Interviewer: One phenylalanine stands out at this site: it sits on a strand of the target, UPF0102 protein EOO10_12985 from a Chitinophagaceae bacterium, and meets side chains from two helices and a loop of a 73-residue minibinder. Here are both chains.
Target sequence: MPSHLEIGKAGERLAEVYLVEKGFTILHRNWRCGHEEIDLIATKEEMLHFVEVKYRSSNVYGHPEEAVTRKKIKTLLRAVDQFLYQHPHYCDFRMDVLSITEKENKETDYFFIEDVTL
Starting binder: MSADPRIEELLEEVSRLLRKNNPDNYERLADAFREEARKLSKETGMDYEDLLEILFQIAEFILVKLEYRRRRQ

Predicted starting complex, target first:
Amino acid sequence: MPSHLEIGKAGERLAEVYLVEKGFTILHRNWRCGHEEIDLIATKEEMLHFVEVKYRSSNVYGHPEEAVTRKKIKTLLRAVDQFLYQHPHYCDFRMDVLSITEKENKETDYFFIEDVTL
Amino acid sequence: MSADPRIEELLEEVSRLLRKNNPDNYERLADAFREEARKLSKETGMDYEDLLEILFQIAEFILVKLEYRRRRQ
Repeated sequence: MPSHLEIGKAGERLAEVYLVEKGFTILHRNWRCGHEEIDLIATKEEMLHFVEVKYRSSNVYGHPEEAVTRKKIKTLLRAVDQFLYQHPHYCDFRMDVLSITEKENKETDYFFIEDVTL
Repeated sequence: MSADPRIEELLEEVSRLLRKNNPDNYERLADAFREEARKLSKETGMDYEDLLEILFQIAEFILVKLEYRRRRQ
């Protein structure tokens, strides 16, 4: 039986294909720093992007919504800092959200918010 | 940018809520986002849970970017 990890990886593969079609180059998948994991790290026009992928494929029992917390912010910031330290030629970055919904009719819906800090 | 014209509205609403609420009171902030997601869901027909997840993620990213910039000051 496929696990939740397999379902998550399917969503991230769809995200990778979508982003490549939009002109992104994928640098890392599921990049880990301590207990934090960044879904996708990519570049477009020499700009670094950290991308969060939200994927839904059924109405089967889903995850509870998790609000923003100081811990989540600090943990993610630590991962961002570490990546930039390891790749010092990047002086700035963008943060994107890609929401993917696979409908019952097998159509896939994409909702991409590039650079949420504009 | 996305082809969906409501992207700019979502970003403006998150930014407004972050400016009006104490960032140290995340529960009150979360309640404000829940109310906004309900309003947006009724107005747009988008799924409430999807909207809320997106709003929380936008807020998290904005706060991370702001903290990153602050540390470089």

Designer: That residue is the target's Phe111. Binder helix 1 reaches it with Ile7 and Leu10, the loop with Met46, and helix 3 with Ile54. Helix 3 also crosses charged and greasy ground further along. Structures and binding effects alike are computed, not measured, and may be mistaken. Each trial is compared with the parent sequence, meaning the best design so far.

Interviewer: Trial 1 is p.Ile7Val/p.Ala30Val. How is binding affected?

Designer: It isn't, really, by the prediction; the parent sequence stays. On helix 1, Val7 still touches the target's Phe111 and Ile113, as Ile7 did. On helix 2, Ala30 only grazed the target's Ala67, and Val30 finds no lasting partner. Presumably valine is greasy enough to stand in for isoleucine.

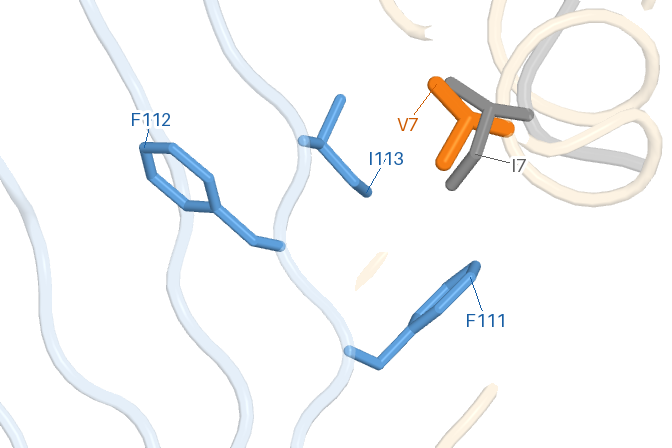
p.Ile7Val beside the target's Phe111, Phe112 and Ile113, with the old side chain gray, the new one orange and target residues blue. Throughout, dashed lines are the polar contacts of just the one model drawn; the text follows the consensus of the predictions, so the two can differ.

Interviewer: I only have budget for variants that improve binding. Does trial 2, p.Glu49Asp/p.Gln57Leu, qualify?

Designer: It doesn't; predicted binding goes down, so the parent sequence stands. Both sites are on helix 3. Gln57 hydrogen-bonds to the target's Lys54 and lies against Glu52 and Val97; Leu57 keeps only Val97. Glu49 sits near the like-charged Glu65, while Asp49 just brushes Arg56. The lost polar contact at 57 may matter, but the mutations aren't separated.

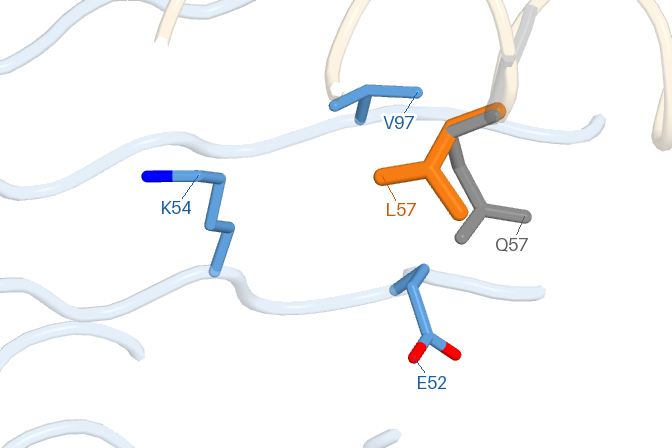
p.Gln57Leu near the target's Glu52, Lys54 and Val97.

Interviewer: Trial 3 is p.Leu10Lys/p.Leu52Tyr. Is complex formation with the target favoured or disfavoured?

Designer: Strongly disfavoured, in the model, and the parent sequence is kept. Leu10 covers the target's Phe111 from helix 1; Lys10 holds nothing steadily. On helix 3, Leu52 rests on Glu65, whereas Tyr52 moves to Pro64 and hydrogen-bonds to the backbone of Glu66. A charged lysine probably suits greasy Phe111 poorly, though the pair can't be untangled.

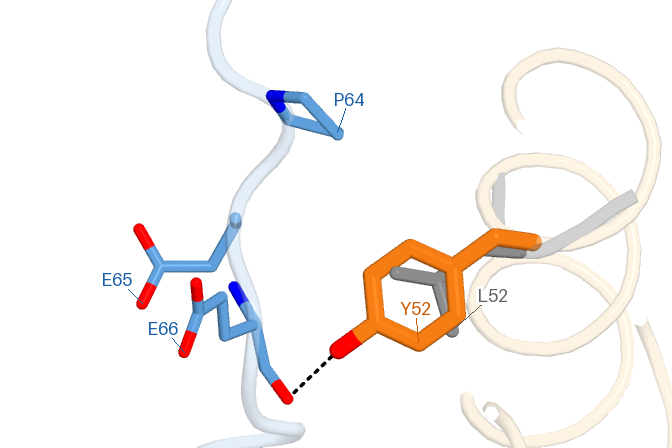
p.Leu52Tyr near the target's Pro64, Glu65 and Glu66.

Interviewer: Does trial 4, p.Ala59Pro/p.Tyr68Asp, impair binding of this binder to the target?

Designer: Yes, the prediction has binding badly impaired, and the parent sequence remains. Both sites are on helix 3. Ala59 lies close to the target's Val68, and Tyr68 covers Leu77, Leu84 and Phe93. The variant has no reliable predicted placement, so its new contacts can't be read. Proline tends to break helices and aspartate can't replace a large aromatic ring; either could be to blame.

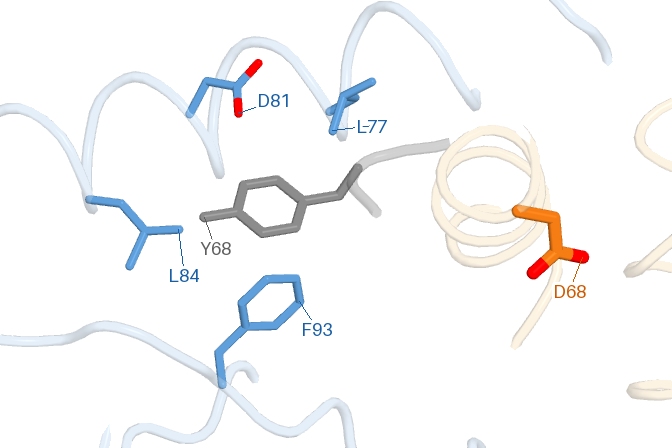
p.Tyr68Asp, laid onto the earlier design's pose, near the target's Leu77, Asp81, Leu84 and Phe93.

Interviewer: Trial 5 is p.Lys65Tyr alone. Does the variant hold on to the target more tightly?

Designer: Seemingly not; its predicted grip loosens greatly, and the parent sequence holds. Lys65, on helix 3, forms a salt bridge with the target's Asp92, hydrogen-bonds to the backbone of Phe93, and touches Phe93 and Thr117. Tyrosine has no positive charge to offer Asp92, which may explain the loss, but again the model settles on no trustworthy position for the variant.

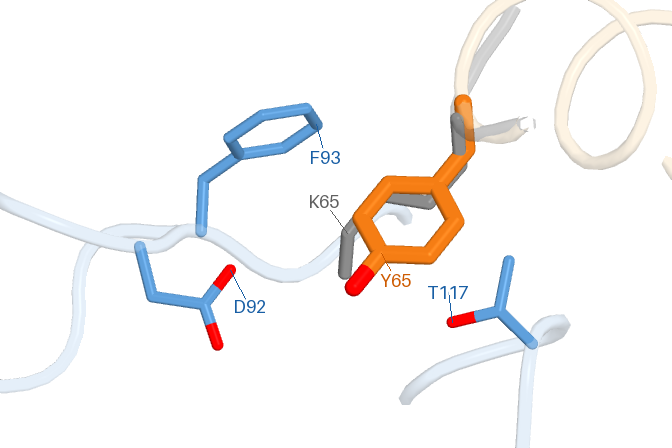
p.Lys65Tyr, laid onto the earlier design's pose, near the target's Asp92, Phe93 and Thr117.

Interviewer: Does trial 6, p.Leu10Met/p.Glu53Phe, give this binder better affinity for the target than the parent sequence has?

Designer: No, about equal affinity is predicted, so the parent sequence is unchanged. Met10 stays on the target's Phe111, as one greasy side chain replacing another plausibly would. On helix 3, Phe53 keeps Glu53's contact with Lys54 but gives up its salt bridge with Arg56. Nearby, Gln57 loses its hold on Lys54. Why those losses cost so little isn't clear from the contacts.

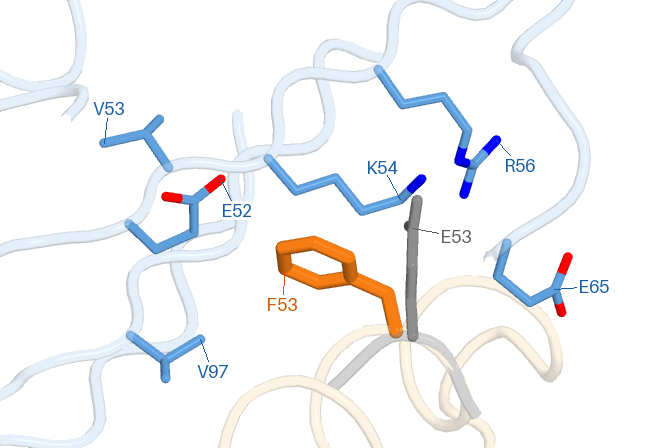
p.Glu53Phe among the target's Glu52, Val53, Lys54, Arg56, Glu65 and Val97.

Interviewer: Trial 7 is p.Leu63Phe/p.Val64Phe. How is binding affected?

Designer: Negatively, according to the model; the parent sequence stays. On helix 3, Leu63 touches the target's Ile73, and Phe63 adds Val68. Val64 sits among Ile73, Leu76, Leu77 and Met95, and Phe64 adds Val80 and Phe93. Yet Leu10 leaves Phe111, and Tyr26 leaves Thr69 and Arg70. The extra bulk may push other parts of the binder out of place.

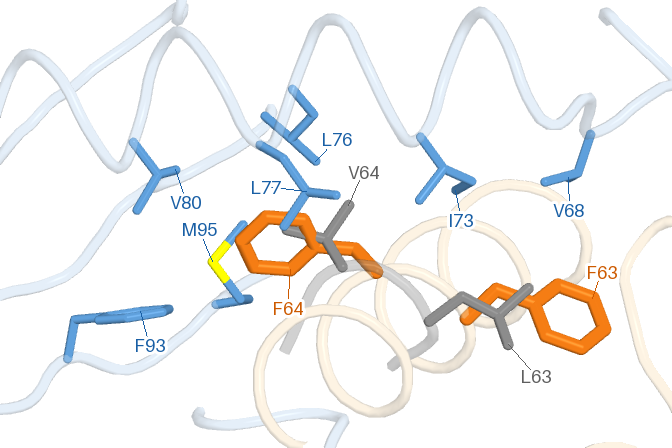
p.Leu63Phe and p.Val64Phe among the target's Val68, Ile73, Leu76, Leu77, Val80, Phe93 and Met95.

Interviewer: Still on that budget: does trial 8, p.Glu60Arg, qualify?

Designer: It doesn't; predicted binding is flat, and the parent sequence carries on. Glu60, on helix 3, pairs with the target's Lys72 and also touches Leu76. Arg60 reverses the charge and pairs with Glu36 and Glu52 instead, touching Ala67, Ile73 and Leu76. Tyr26 loses Val68 and Arg70. One set of charge pairs seems to make up for the other.

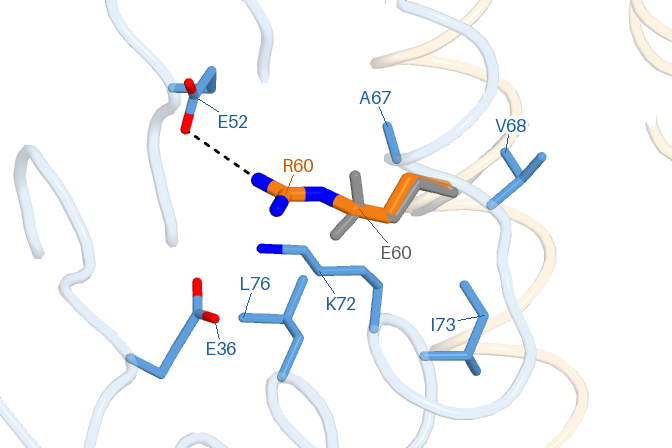
p.Glu60Arg among the target's Glu36, Glu52, Ala67, Val68, Lys72, Ile73 and Leu76.

Interviewer: Trial 9 is p.Phe61Ile. Is complex formation favoured or disfavoured?

Designer: Disfavoured, the prediction says, so the parent sequence is retained. Phe61, on helix 3, spans the target's Glu52, Leu76, Met95, Asp96, Val97 and Val116. Ile61 keeps Glu52, Met95 and Val116 only. Gln57 also loses its hydrogen bond to Lys54, and Met46 leaves Phe111. The smaller side chain probably fills less of this pocket.

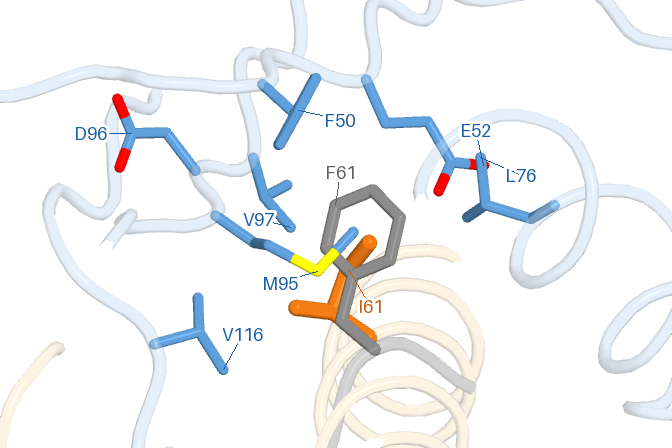
p.Phe61Ile among the target's Phe50, Glu52, Leu76, Met95, Asp96, Val97 and Val116.

Interviewer: Does trial 10, p.Asp50Glu, impair binding?

Designer: No, it improves predicted binding, and this variant becomes the parent sequence. On helix 3, Asp50 forms a salt bridge with the target's Arg56. Glu50 keeps it and adds a hydrogen bond to Ser99, though Glu53 loses touch with Lys54. The same charge on a longer side chain likely reaches both partners.

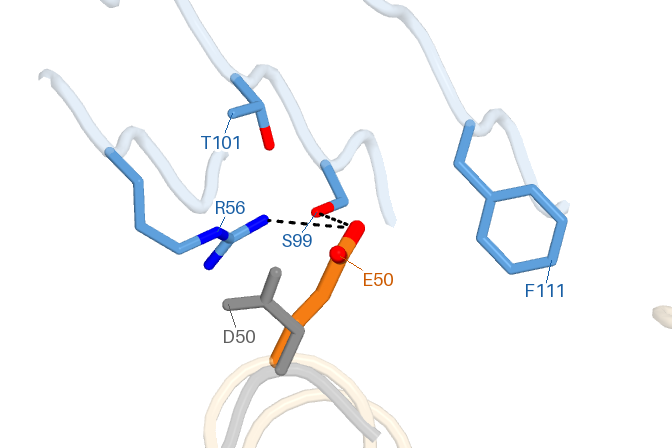
p.Asp50Glu near the target's Arg56, Ser99, Thr101 and Phe111.

Interviewer: On that new parent, trial 11 is p.Tyr26His/p.Glu60Ile. Does the variant hold on more tightly?

Designer: Seemingly yes, in the model, and it becomes the parent sequence in turn. His26, on helix 2, keeps Tyr26's contact with the target's Thr69 and its hydrogen bond to the backbone of Arg70, but loses Val68. On helix 3, Ile60 trades the Lys72 salt bridge for contacts with Val68, Lys72 and Ile73, while Leu29, Phe56 and Ala59 also gather on Val68. A greasier patch there may help, but the mutations came together.

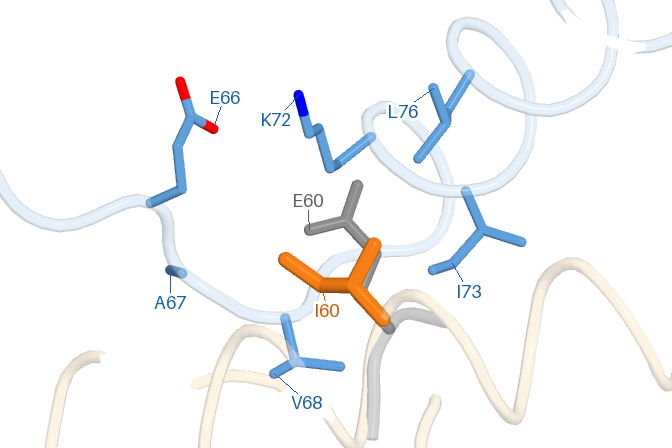
p.Glu60Ile among the target's Glu66, Ala67, Val68, Lys72, Ile73 and Leu76.

Interviewer: Trial 12 is p.Val14Phe. Better affinity than the parent sequence?

Designer: No, much poorer affinity is predicted, and the parent sequence stays. Residue 14, on helix 1, has no steady target contact either way. But Arg6 and Leu10 leave the target's Phe111, and Ile7 leaves Ile113. Perhaps the larger ring disturbs how helix 1 sits.

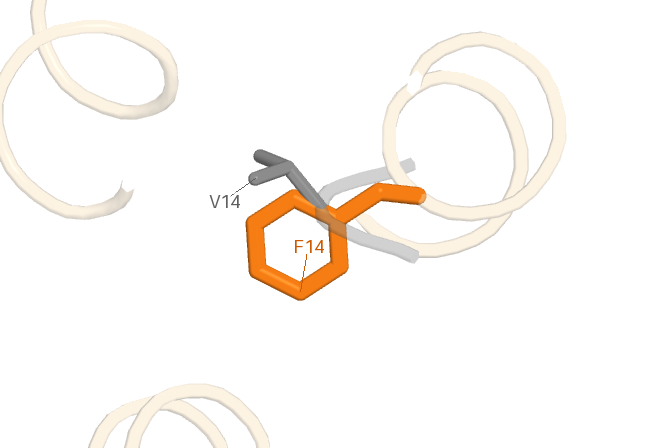
p.Val14Phe, with no target residue close enough to be drawn.

Interviewer: Trial 13 is p.Leu52Pro. How is binding affected?

Designer: Very negatively, by the prediction, leaving the parent sequence in place. Pro52 still touches the target's Glu65, as Leu52 does, but Glu50 loses its salt bridge with Arg56 and Ala59 leaves Val68. Proline within helix 3 probably disturbs the helix itself.

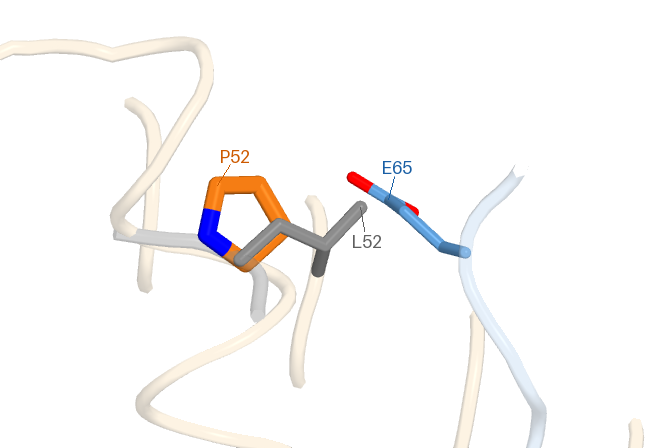
p.Leu52Pro near the target's Glu65.

Interviewer: Would trial 14, p.Asp4Ser/p.Ile60Ser, earn a place in my budget?

Designer: It doesn't qualify; predicted binding goes down, and the parent sequence remains. Ser60 gives up the target's Val68, Lys72 and Ile73 for Ala67, including a hydrogen bond to its backbone. In the loop before helix 1, Ser4 gains Phe111 just as Arg6 loses it. Small, polar serine likely covers the greasy patch less well, though the two mutations aren't tested apart.

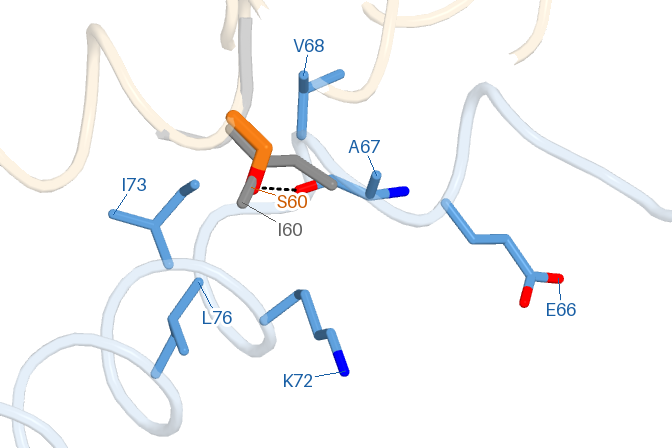
p.Ile60Ser among the target's Glu66, Ala67, Val68, Lys72, Ile73 and Leu76.

Interviewer: Trial 15 returns to residue 57 with p.Gln57Phe. Is complex formation favoured or disfavoured?

Designer: Strongly disfavoured, in the model; the parent sequence is kept. Phe57 still touches the target's Glu52 and Lys54 but loses Val97 and the hydrogen bond to Lys54, which its side chain cannot make. Glu50 also lets go of Arg56.

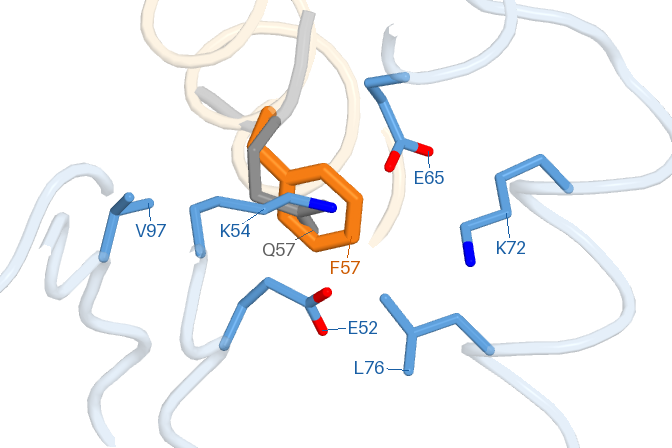
p.Gln57Phe among the target's Glu52, Lys54, Glu65, Lys72, Leu76 and Val97.

Interviewer: Trial 16 revisits residue 65, with p.Ser15Ala/p.Lys65Tyr. Does it impair binding?

Designer: No; predicted binding is left intact, without a gain, so the parent sequence stands. Tyr65 now has a readable position: it hydrogen-bonds to the target's Asp92 and touches Phe93 and Thr117, replacing the lysine's salt bridge. Residue 15, on helix 1, has no steady contact before or after. The contacts don't settle why tyrosine fares so differently here than in trial 5; the parent differs too.

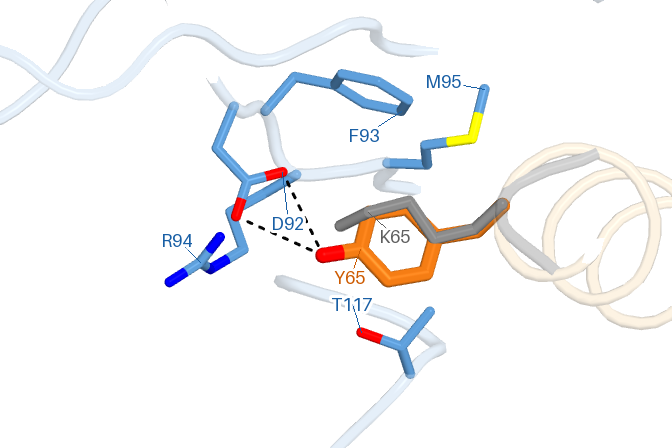
p.Lys65Tyr near the target's Asp92, Phe93, Arg94, Met95 and Thr117.

Interviewer: Trial 17 is p.Leu52Phe. Does it hold on more tightly?

Designer: Seemingly not; its predicted grip loosens, and the parent sequence is kept. Phe52 only skims the target's Glu65, where Leu52 rests on it. Phe56 gains Ala67, but Ala59 loses Val68. The larger ring may simply fit less well.

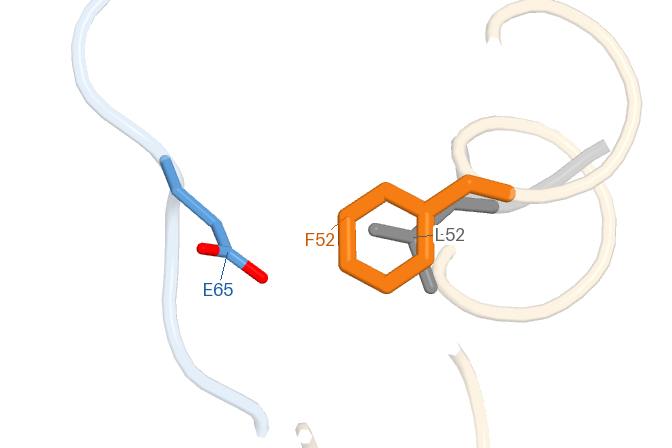
p.Leu52Phe near the target's Glu65.

Interviewer: So which design comes out on top?

Designer: The one from trial 11, carrying p.Tyr26His/p.Asp50Glu/p.Glu60Ile relative to the start. It is predicted to bind better than the starting design.
Final binder: MSADPRIEELLEEVSRLLRKNNPDNHERLADAFREEARKLSKETGMDYEELLEILFQIAIFILVKLEYRRRRQ

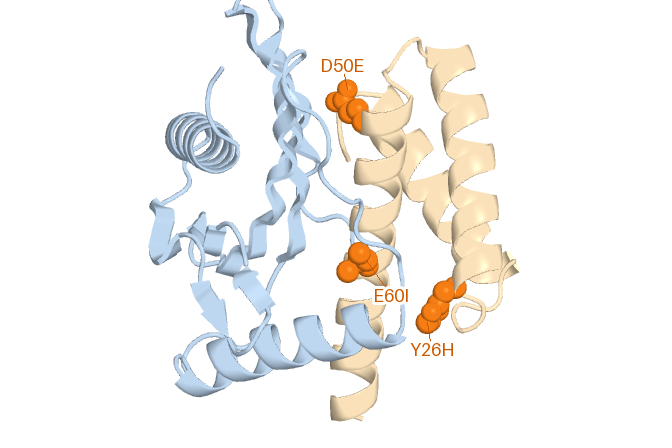
The whole final complex, target pale blue and binder pale orange, with the three side chains that differ from the start as orange spheres.

Interviewer: What does this target want from a binder?

Designer: The predictions favor a helix 3 that mixes greasy and polar side chains. Position 61 wants a broad aromatic for the target's Leu76, Met95 and Val97; position 64 seems to prefer compact valine, though it was only changed along with 63. Position 50 wants a glutamate for Arg56 and Ser99. Position 57 wants glutamine, since both greasy replacements do worse, one of them in a pair. Leucine is the best of four residues tried at 52.

Position 60 is more tolerant: arginine matches glutamate, isoleucine appears in the better pair, and serine in a worse one. At 65, lysine is the safer choice for Asp92, with tyrosine unresolved. On helix 1, keep 7 and 10 greasy for Phe111 and Ile113. Avoid proline inside helix 3, and avoid added bulk at 14, even though it never touches the target.